A helical surface that mixes charged side chains with aromatic and aliphatic ones poses a chemical problem: a binder must cover the nonpolar groups without leaving charges cut off from both water and partners. Such a site, on a DUF1804 family protein from Treponema, was the target of a 64-residue minibinder with two helices.

Target sequence: MAKDERRAEAERLYVKEGKSCAQIATELAVSEGTIYRWKADAAALGETSDWDTARRVYNMSPRELVTMYAEALKQWVVKIKQSPDLLSDGKIADAIAKHVSVLQKLDNRSQYMGVALDLIKIADRWLYENEPALKTQMEPHWESIYQALSEYSTKKGLL

Starting binder sequence: SSETEPIPKAEADRMYDALHTELADLVVAGQTASGEEKARIERQKAETRRRMDQTWRRLQAANQ

Computed backbone of the complex, before any changes:
Amino acid sequence: MAKDERRAEAERLYVKEGKSCAQIATELAVSEGTIYRWKADAAALGETSDWDTARRVYNMSPRELVTMYAEALKQWVVKIKQSPDLLSDGKIADAIAKHVSVLQKLDNRSQYMGVALDLIKIADRWLYENEPALKTQMEPHWESIYQALSEYSTKKGLL
Amino acid sequence: SSETEPIPKAEADRMYDALHTELADLVVAGQTASGEEKARIERQKAETRRRMDQTWRRLQAANQ
């Protein structure tokens, strides 16, 4: 009944259930034109609101998603090279926790630490091959990074 | 050899990868552990960290 509630449900059906605009229009008793307009309005707000982007991320396999976030983490490592104080336990853990929290929002909780592990292994291998001095500096921090990720996952899962 | 015993790089890489997995598994197990079980997990994490550092230093030496 409420237009905002149906728009939110249309987004959920499109992104998480992968339904076509035609299917969503039928299910919500609105025109296809209404669904296309809602998609366009969301896209105009920016990439983080775009339904097609959200569906693409939601439908990625765990391996594809880990690869995407490993690339982002590699670029973050370049920033550490420029500002070494980012190696403190809190800052490294916070950066990784932000990447992993996106994965958790995709309702893939049974694989959360598995994906986090794969992400860290890819980044660590890249450091070994490309930035060995930074790799050495990061070596003592992996446990506290895993600890922060595990704690975040538990707290968010309990909420 | 100079300061380290030689090991095949591929073997050292696999060992290091397995130690990462072991560390992550111990961290997860520690979330639900208490008492002496948690103390054992903490000791195992410390040993795993030592082995990771040792294996990494061997990989550095092997690559020269």

All structures and effects on binding described here were computed, not measured. Each variant was made from, and compared with, the best design up to that point, called the current lead.

## Variant 1: V27T

The first edit put a hydroxyl in place of a methyl group of V27, in binder helix 1. The starting design had no reliably modelled binding mode, so its contacts were unknown. V27T was predicted to weaken binding. The variant could not be placed reliably either, leaving the loss unexplained.

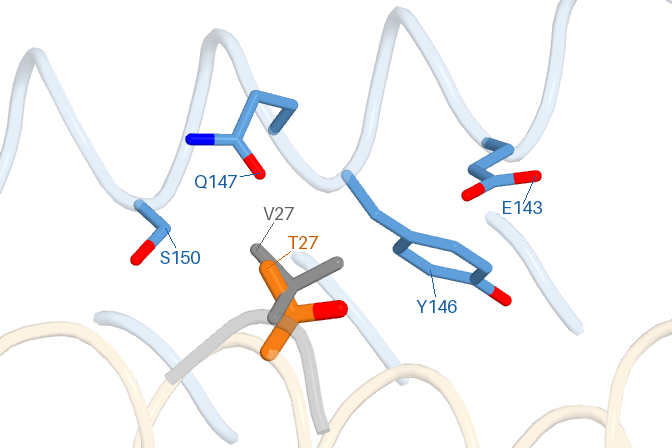
V27T near target E143, Y146, Q147 and S150, with the old side chain gray, the new one orange and target residues blue. These views use one predicted model apiece and draw its polar contacts as dashes; the discussion ignores those that don't recur across predictions.

## Variant 2: T21Y+N63I

This pair added an aromatic ring to binder helix 1 and a branched hydrocarbon to the end of helix 2. Predicted affinity was lower than for the starting design. The binding mode remained uncertain, and the effects of the two edits could not be separated.

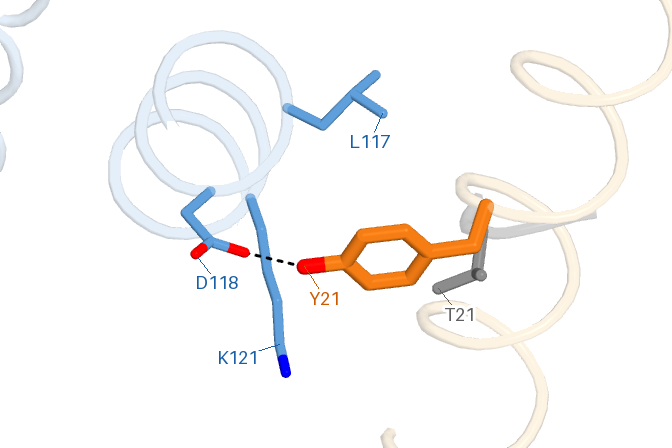
T21Y with target L117, D118 and K121.

## Variant 3: T21M

Binder T21 was next changed alone, to the longer, nonpolar methionine. The edit was predicted to destabilize the complex, although no dependable structure showed why.

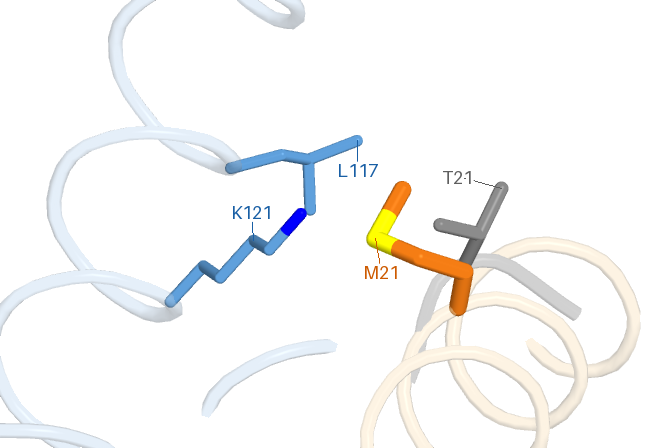
T21M with target L117 and K121.

## Variant 4: V27A+R49F

Binder V27 was shortened, while R49 in helix 2 exchanged its charge for a ring. Together the edits were predicted to weaken binding. With the interface still unresolved, neither could be singled out.

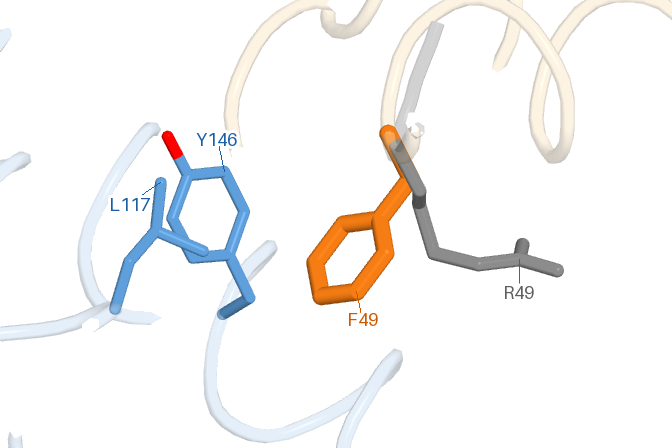
R49F with target L117 and Y146, the old binder superimposed on the new pose.

## Variant 5: D13A

Alanine removed the carboxylate of D13 in binder helix 1. Predicted affinity was essentially unchanged and the placement was still doubtful, so the starting design remained the current lead.

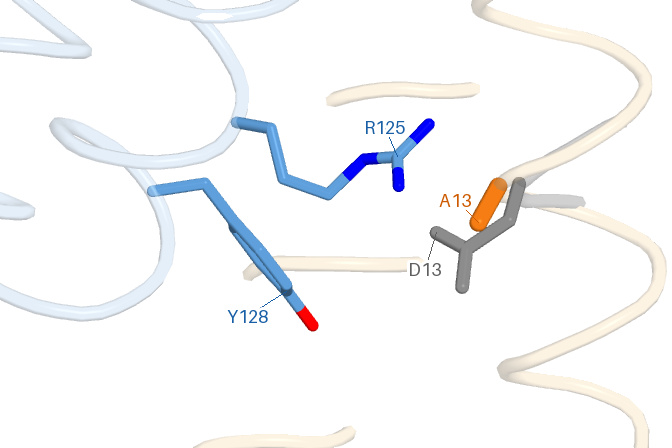
D13A with target R125 and Y128.

## Variant 6: Y16Q

The aromatic Y16 in binder helix 1 became a slimmer, flexible glutamine. This was predicted to strengthen binding greatly, and the variant became the current lead. The binder now adopted a well-defined position, with Q16 just brushing target D124, K135 and E139. Such light contacts suggested that the gain came mainly from removing a rigid ring that fitted poorly.

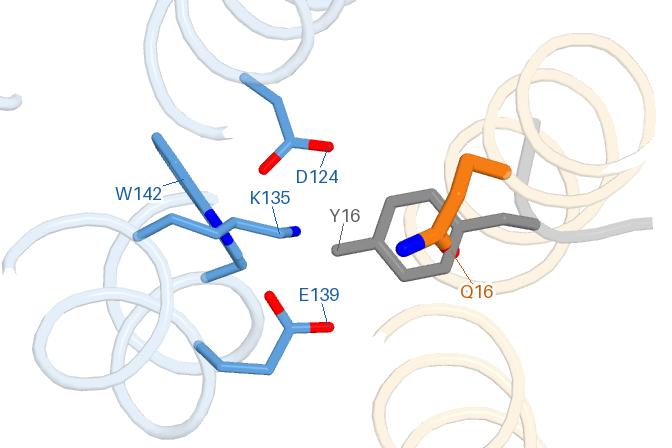
Y16Q with target D124, K135, E139 and W142.

## Variant 7: R49K

Binder R49, which lay against target E143 and formed a salt bridge with it, was changed to lysine. Predicted affinity stayed about level, and the edit was not kept. K49 preserved both interactions, suggesting that either cation could serve this glutamate.

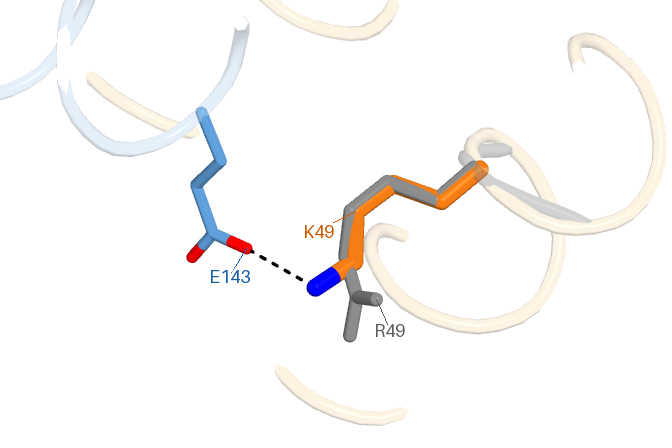
R49K with target E143.

## Variant 8: A24I

Isoleucine replaced A24 of binder helix 1, whose methyl group rested on target Y146. The edit was predicted to destabilize the complex severely. The defined binding mode was lost, probably because a branched side chain could not fit where the helix approached the tyrosine so closely.

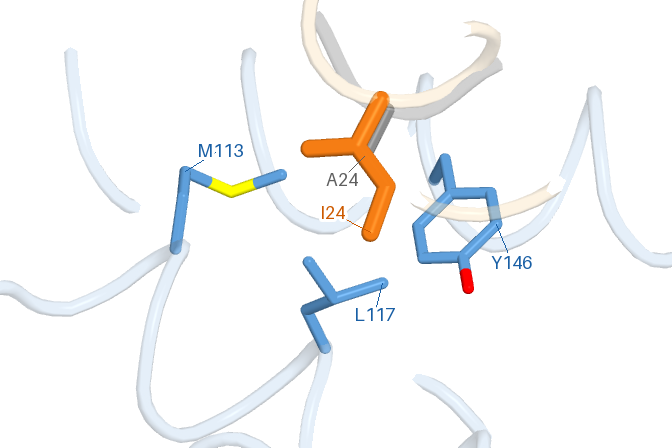
A24I with target M113, L117 and Y146, the variant superimposed on the earlier design's pose.

## Variant 9: R49H

Histidine was substituted for binder R49, the salt-bridge partner of target E143. Predicted affinity was lower. H49 made a hydrogen bond to E143 but no salt bridge, and this shorter, mostly neutral side chain was presumably a poorer match for the carboxylate.

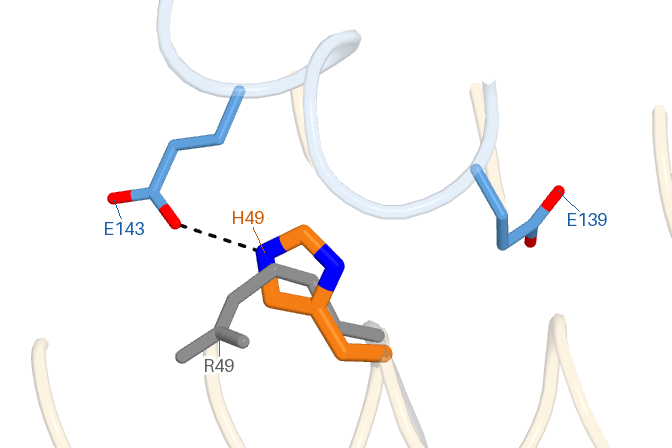
R49H with target E139 and E143.

## Variant 10: Q31S

Q31, late in binder helix 1, leaned on target S150 and was shortened to serine. Predicted binding hardly changed, and the current lead stood. S31 only grazed S150, which implied that close packing there contributed little.

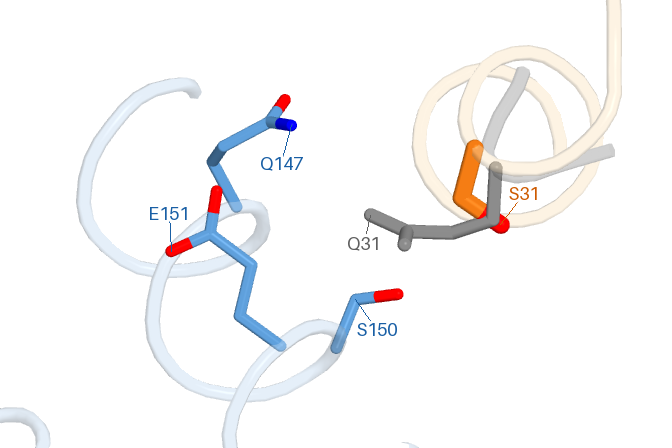
Q31S with target Q147, S150 and E151.

## Variant 11: L23E

Glutamate took the place of L23 in binder helix 1, which nestled against target W142, E143 and Y146. Predicted affinity fell sharply, and the binder could no longer be placed with confidence. The likely cause was the cost of burying a charge between aromatic rings and beside another carboxylate.

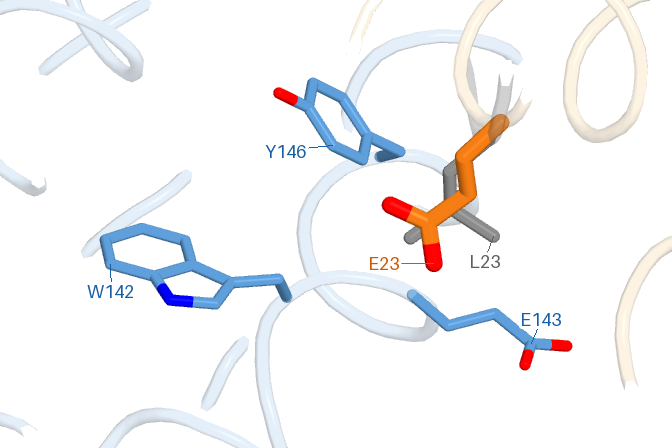
L23E with target W142, E143 and Y146, the variant overlaid on the earlier design's pose.

## Variant 12: Q60T

Q60, near the end of binder helix 2, made glancing contact with target T136 before its change to threonine. The edit was predicted to weaken binding. T60 had no persistent contact with the target. Losing so faint an interaction explained little, and threonine's lower helix propensity may have contributed.

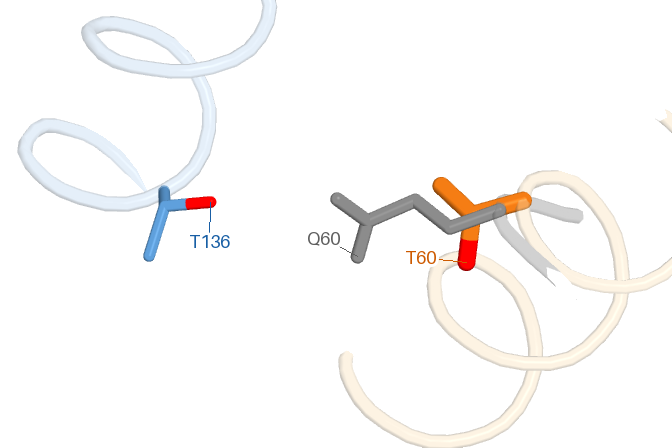
Q60T with target T136.

## Variant 13: Q31I+R49H

These edits altered binder Q31, which sat against target S150, and binder R49, which paired with target E143. The combination was predicted to destabilize the complex. I31 still met S150, while H49 touched and hydrogen-bonded to E143 without a salt bridge. R49H had been unfavorable alone and could account for the loss, leaving the effect of Q31I uncertain.

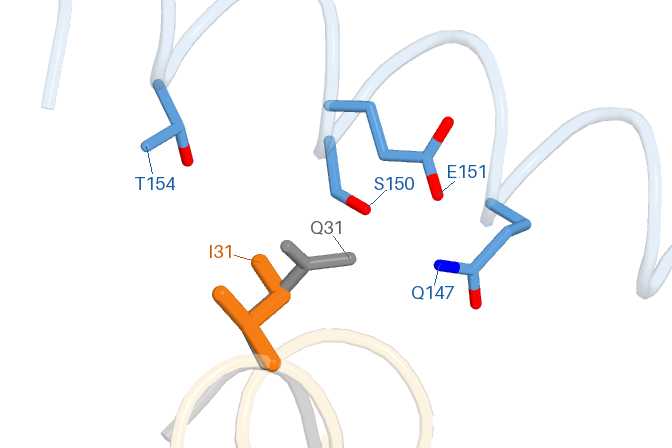
Q31I with target Q147, S150, E151 and T154.

## Variant 14: V27T

V27T recurred in the Q16 background, where binder V27 lay across target Y146 and Q147. Predicted affinity was again lower. T27 kept both neighbors, and binder Q31 gained hydrogen bonds to target T154 and the backbone of S150. Since threonine and valine are similar in shape, the penalty plausibly arose from placing a hydroxyl in a nonpolar contact.

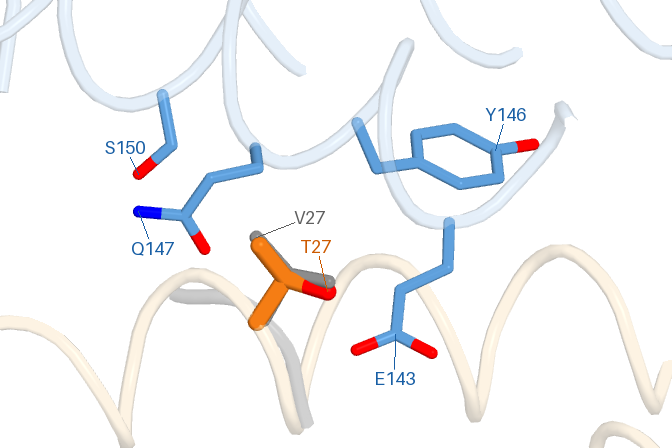
V27T with target E143, Y146, Q147 and S150.

## Variant 15: Q16L

Leucine replaced binder Q16, which only skimmed target D124, K135 and E139. The edit was predicted to stabilize the complex and was carried forward in the current lead. L16 settled against target Y128, probably supplying a hydrophobic contact that glutamine had lacked. Binder Q31 also gained hydrogen bonds to target T154 and the S150 backbone, although the same bonds had not rescued V27T.

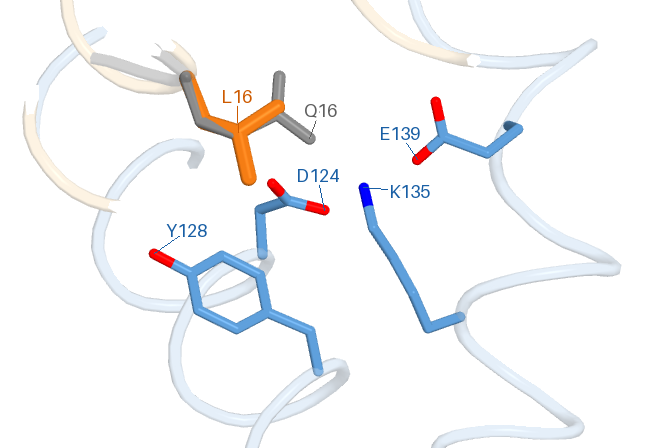
Q16L with target D124, Y128, K135 and E139.

## Variant 16: D53L

D53 in binder helix 2, in marginal contact with target E139, became leucine. This was predicted to weaken binding greatly, and no reliable binding mode remained. The original contact did not explain so large an effect; the aspartate may have supported the binder's own structure.

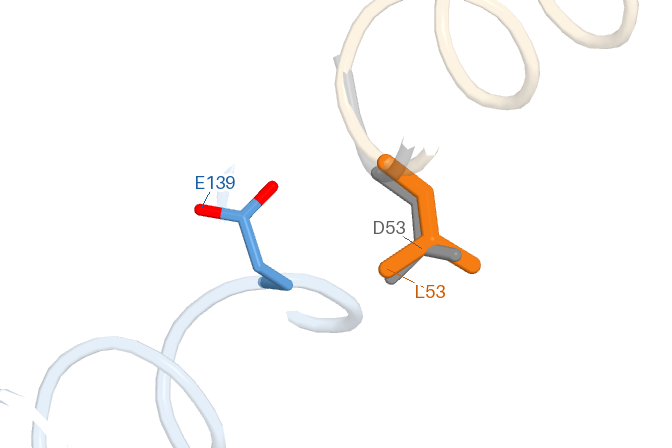
D53L with target E139, the variant superimposed on the earlier design's pose.

## Variant 17: D17Y

Tyrosine was introduced at D17 of binder helix 1, which touched target K121 and formed a salt bridge with target R125. Predicted affinity was far lower, and the binder's placement became uncertain. The edit probably both removed a complementary charge and crowded this basic patch.

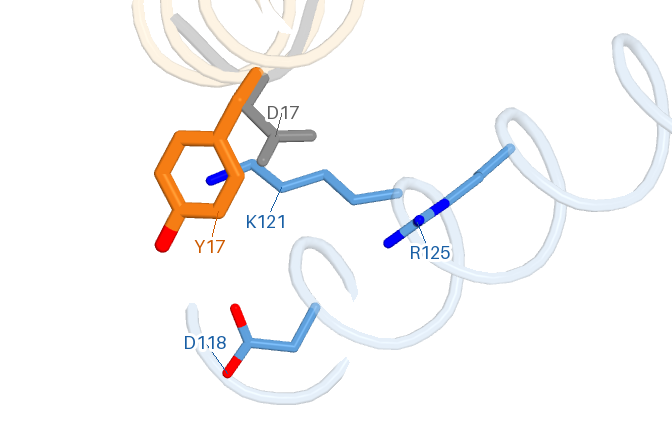
D17Y with target D118, K121 and R125.

## Variant 18: L16M+R49K

Binder L16, resting on target Y128, became methionine, while binder R49, paired with target E143, became lysine. Predicted affinity was higher, and both edits entered the current lead. M16 stayed against Y128 and K49 retained the salt bridge, so the contacts offered no clear explanation. The earlier neutrality of R49K hinted that flexible methionine fitted the ring better, but L16M was never tested alone, and the gain could be assigned only to the pair.

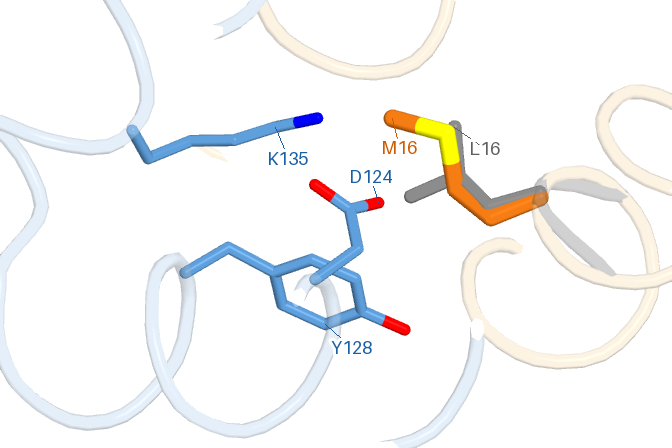
L16M with target D124, Y128 and K135.

## Variant 19: S2P

Proline replaced S2, which lay in the binder's N-terminal loop without lasting target contact. Predicted affinity was about the same, and the edit was not adopted. P2 likewise did not engage the target, consistent with a position outside the interface.

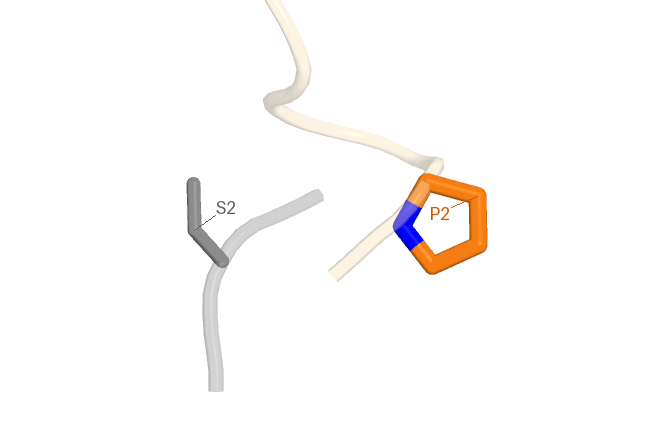
S2P with the old binder overlaid on the new pose and no target residue near enough to draw.

## The resulting design

The best design overall was variant 18, which differed from the start by Y16M+R49K and had a confidently modelled interface and far higher predicted affinity.

Final binder sequence: SSETEPIPKAEADRMMDALHTELADLVVAGQTASGEEKARIERQKAETKRRMDQTWRRLQAANQ

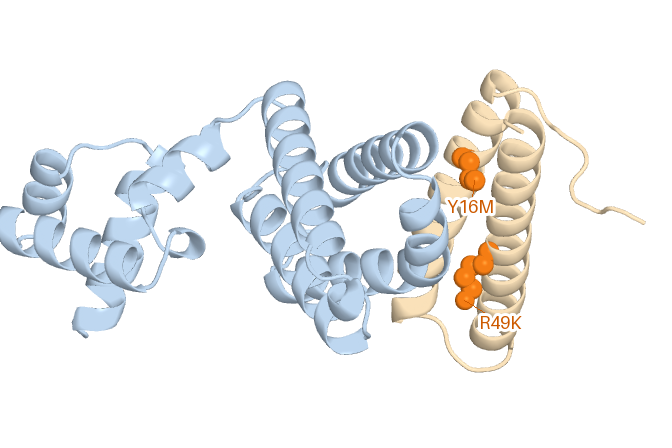
The whole final complex, with the target pale blue, the binder pale orange and the side chains changed by Y16M+R49K as orange spheres.

Binder helix 1 carried most of the modelled interface. Its K9 formed a salt bridge with target E129, while its D13 and D17 paired with target R125. Binder H20 lay against target K121 and W142 and hydrogen-bonded to D124 and Y146, and binder T21 touched target L117 and hydrogen-bonded to K121. From helix 2, K45 and K49 converged on target E143, while W56 and L59 joined M16 around target Y128. Of these binder residues, K9, H20, K45, W56 and L59 were never edited, so their importance was inferred from structure alone.

The predictions favored a binder that met the target's aromatic residues with nonpolar side chains of suitable size: methionine or leucine at position 16, leucine at 23, a small alanine at 24 and valine at 27. Around these they favored complementary charges, with aspartate at 17 and lysine or arginine at 49, along with retention of D53 and Q60. Positions 2 and 31 tolerated proline and serine, respectively. The predictions argued against tyrosine at 16 or 17, a negative charge at 23, added bulk at 24, a hydroxyl at 27 and loss of the positive charge at 49.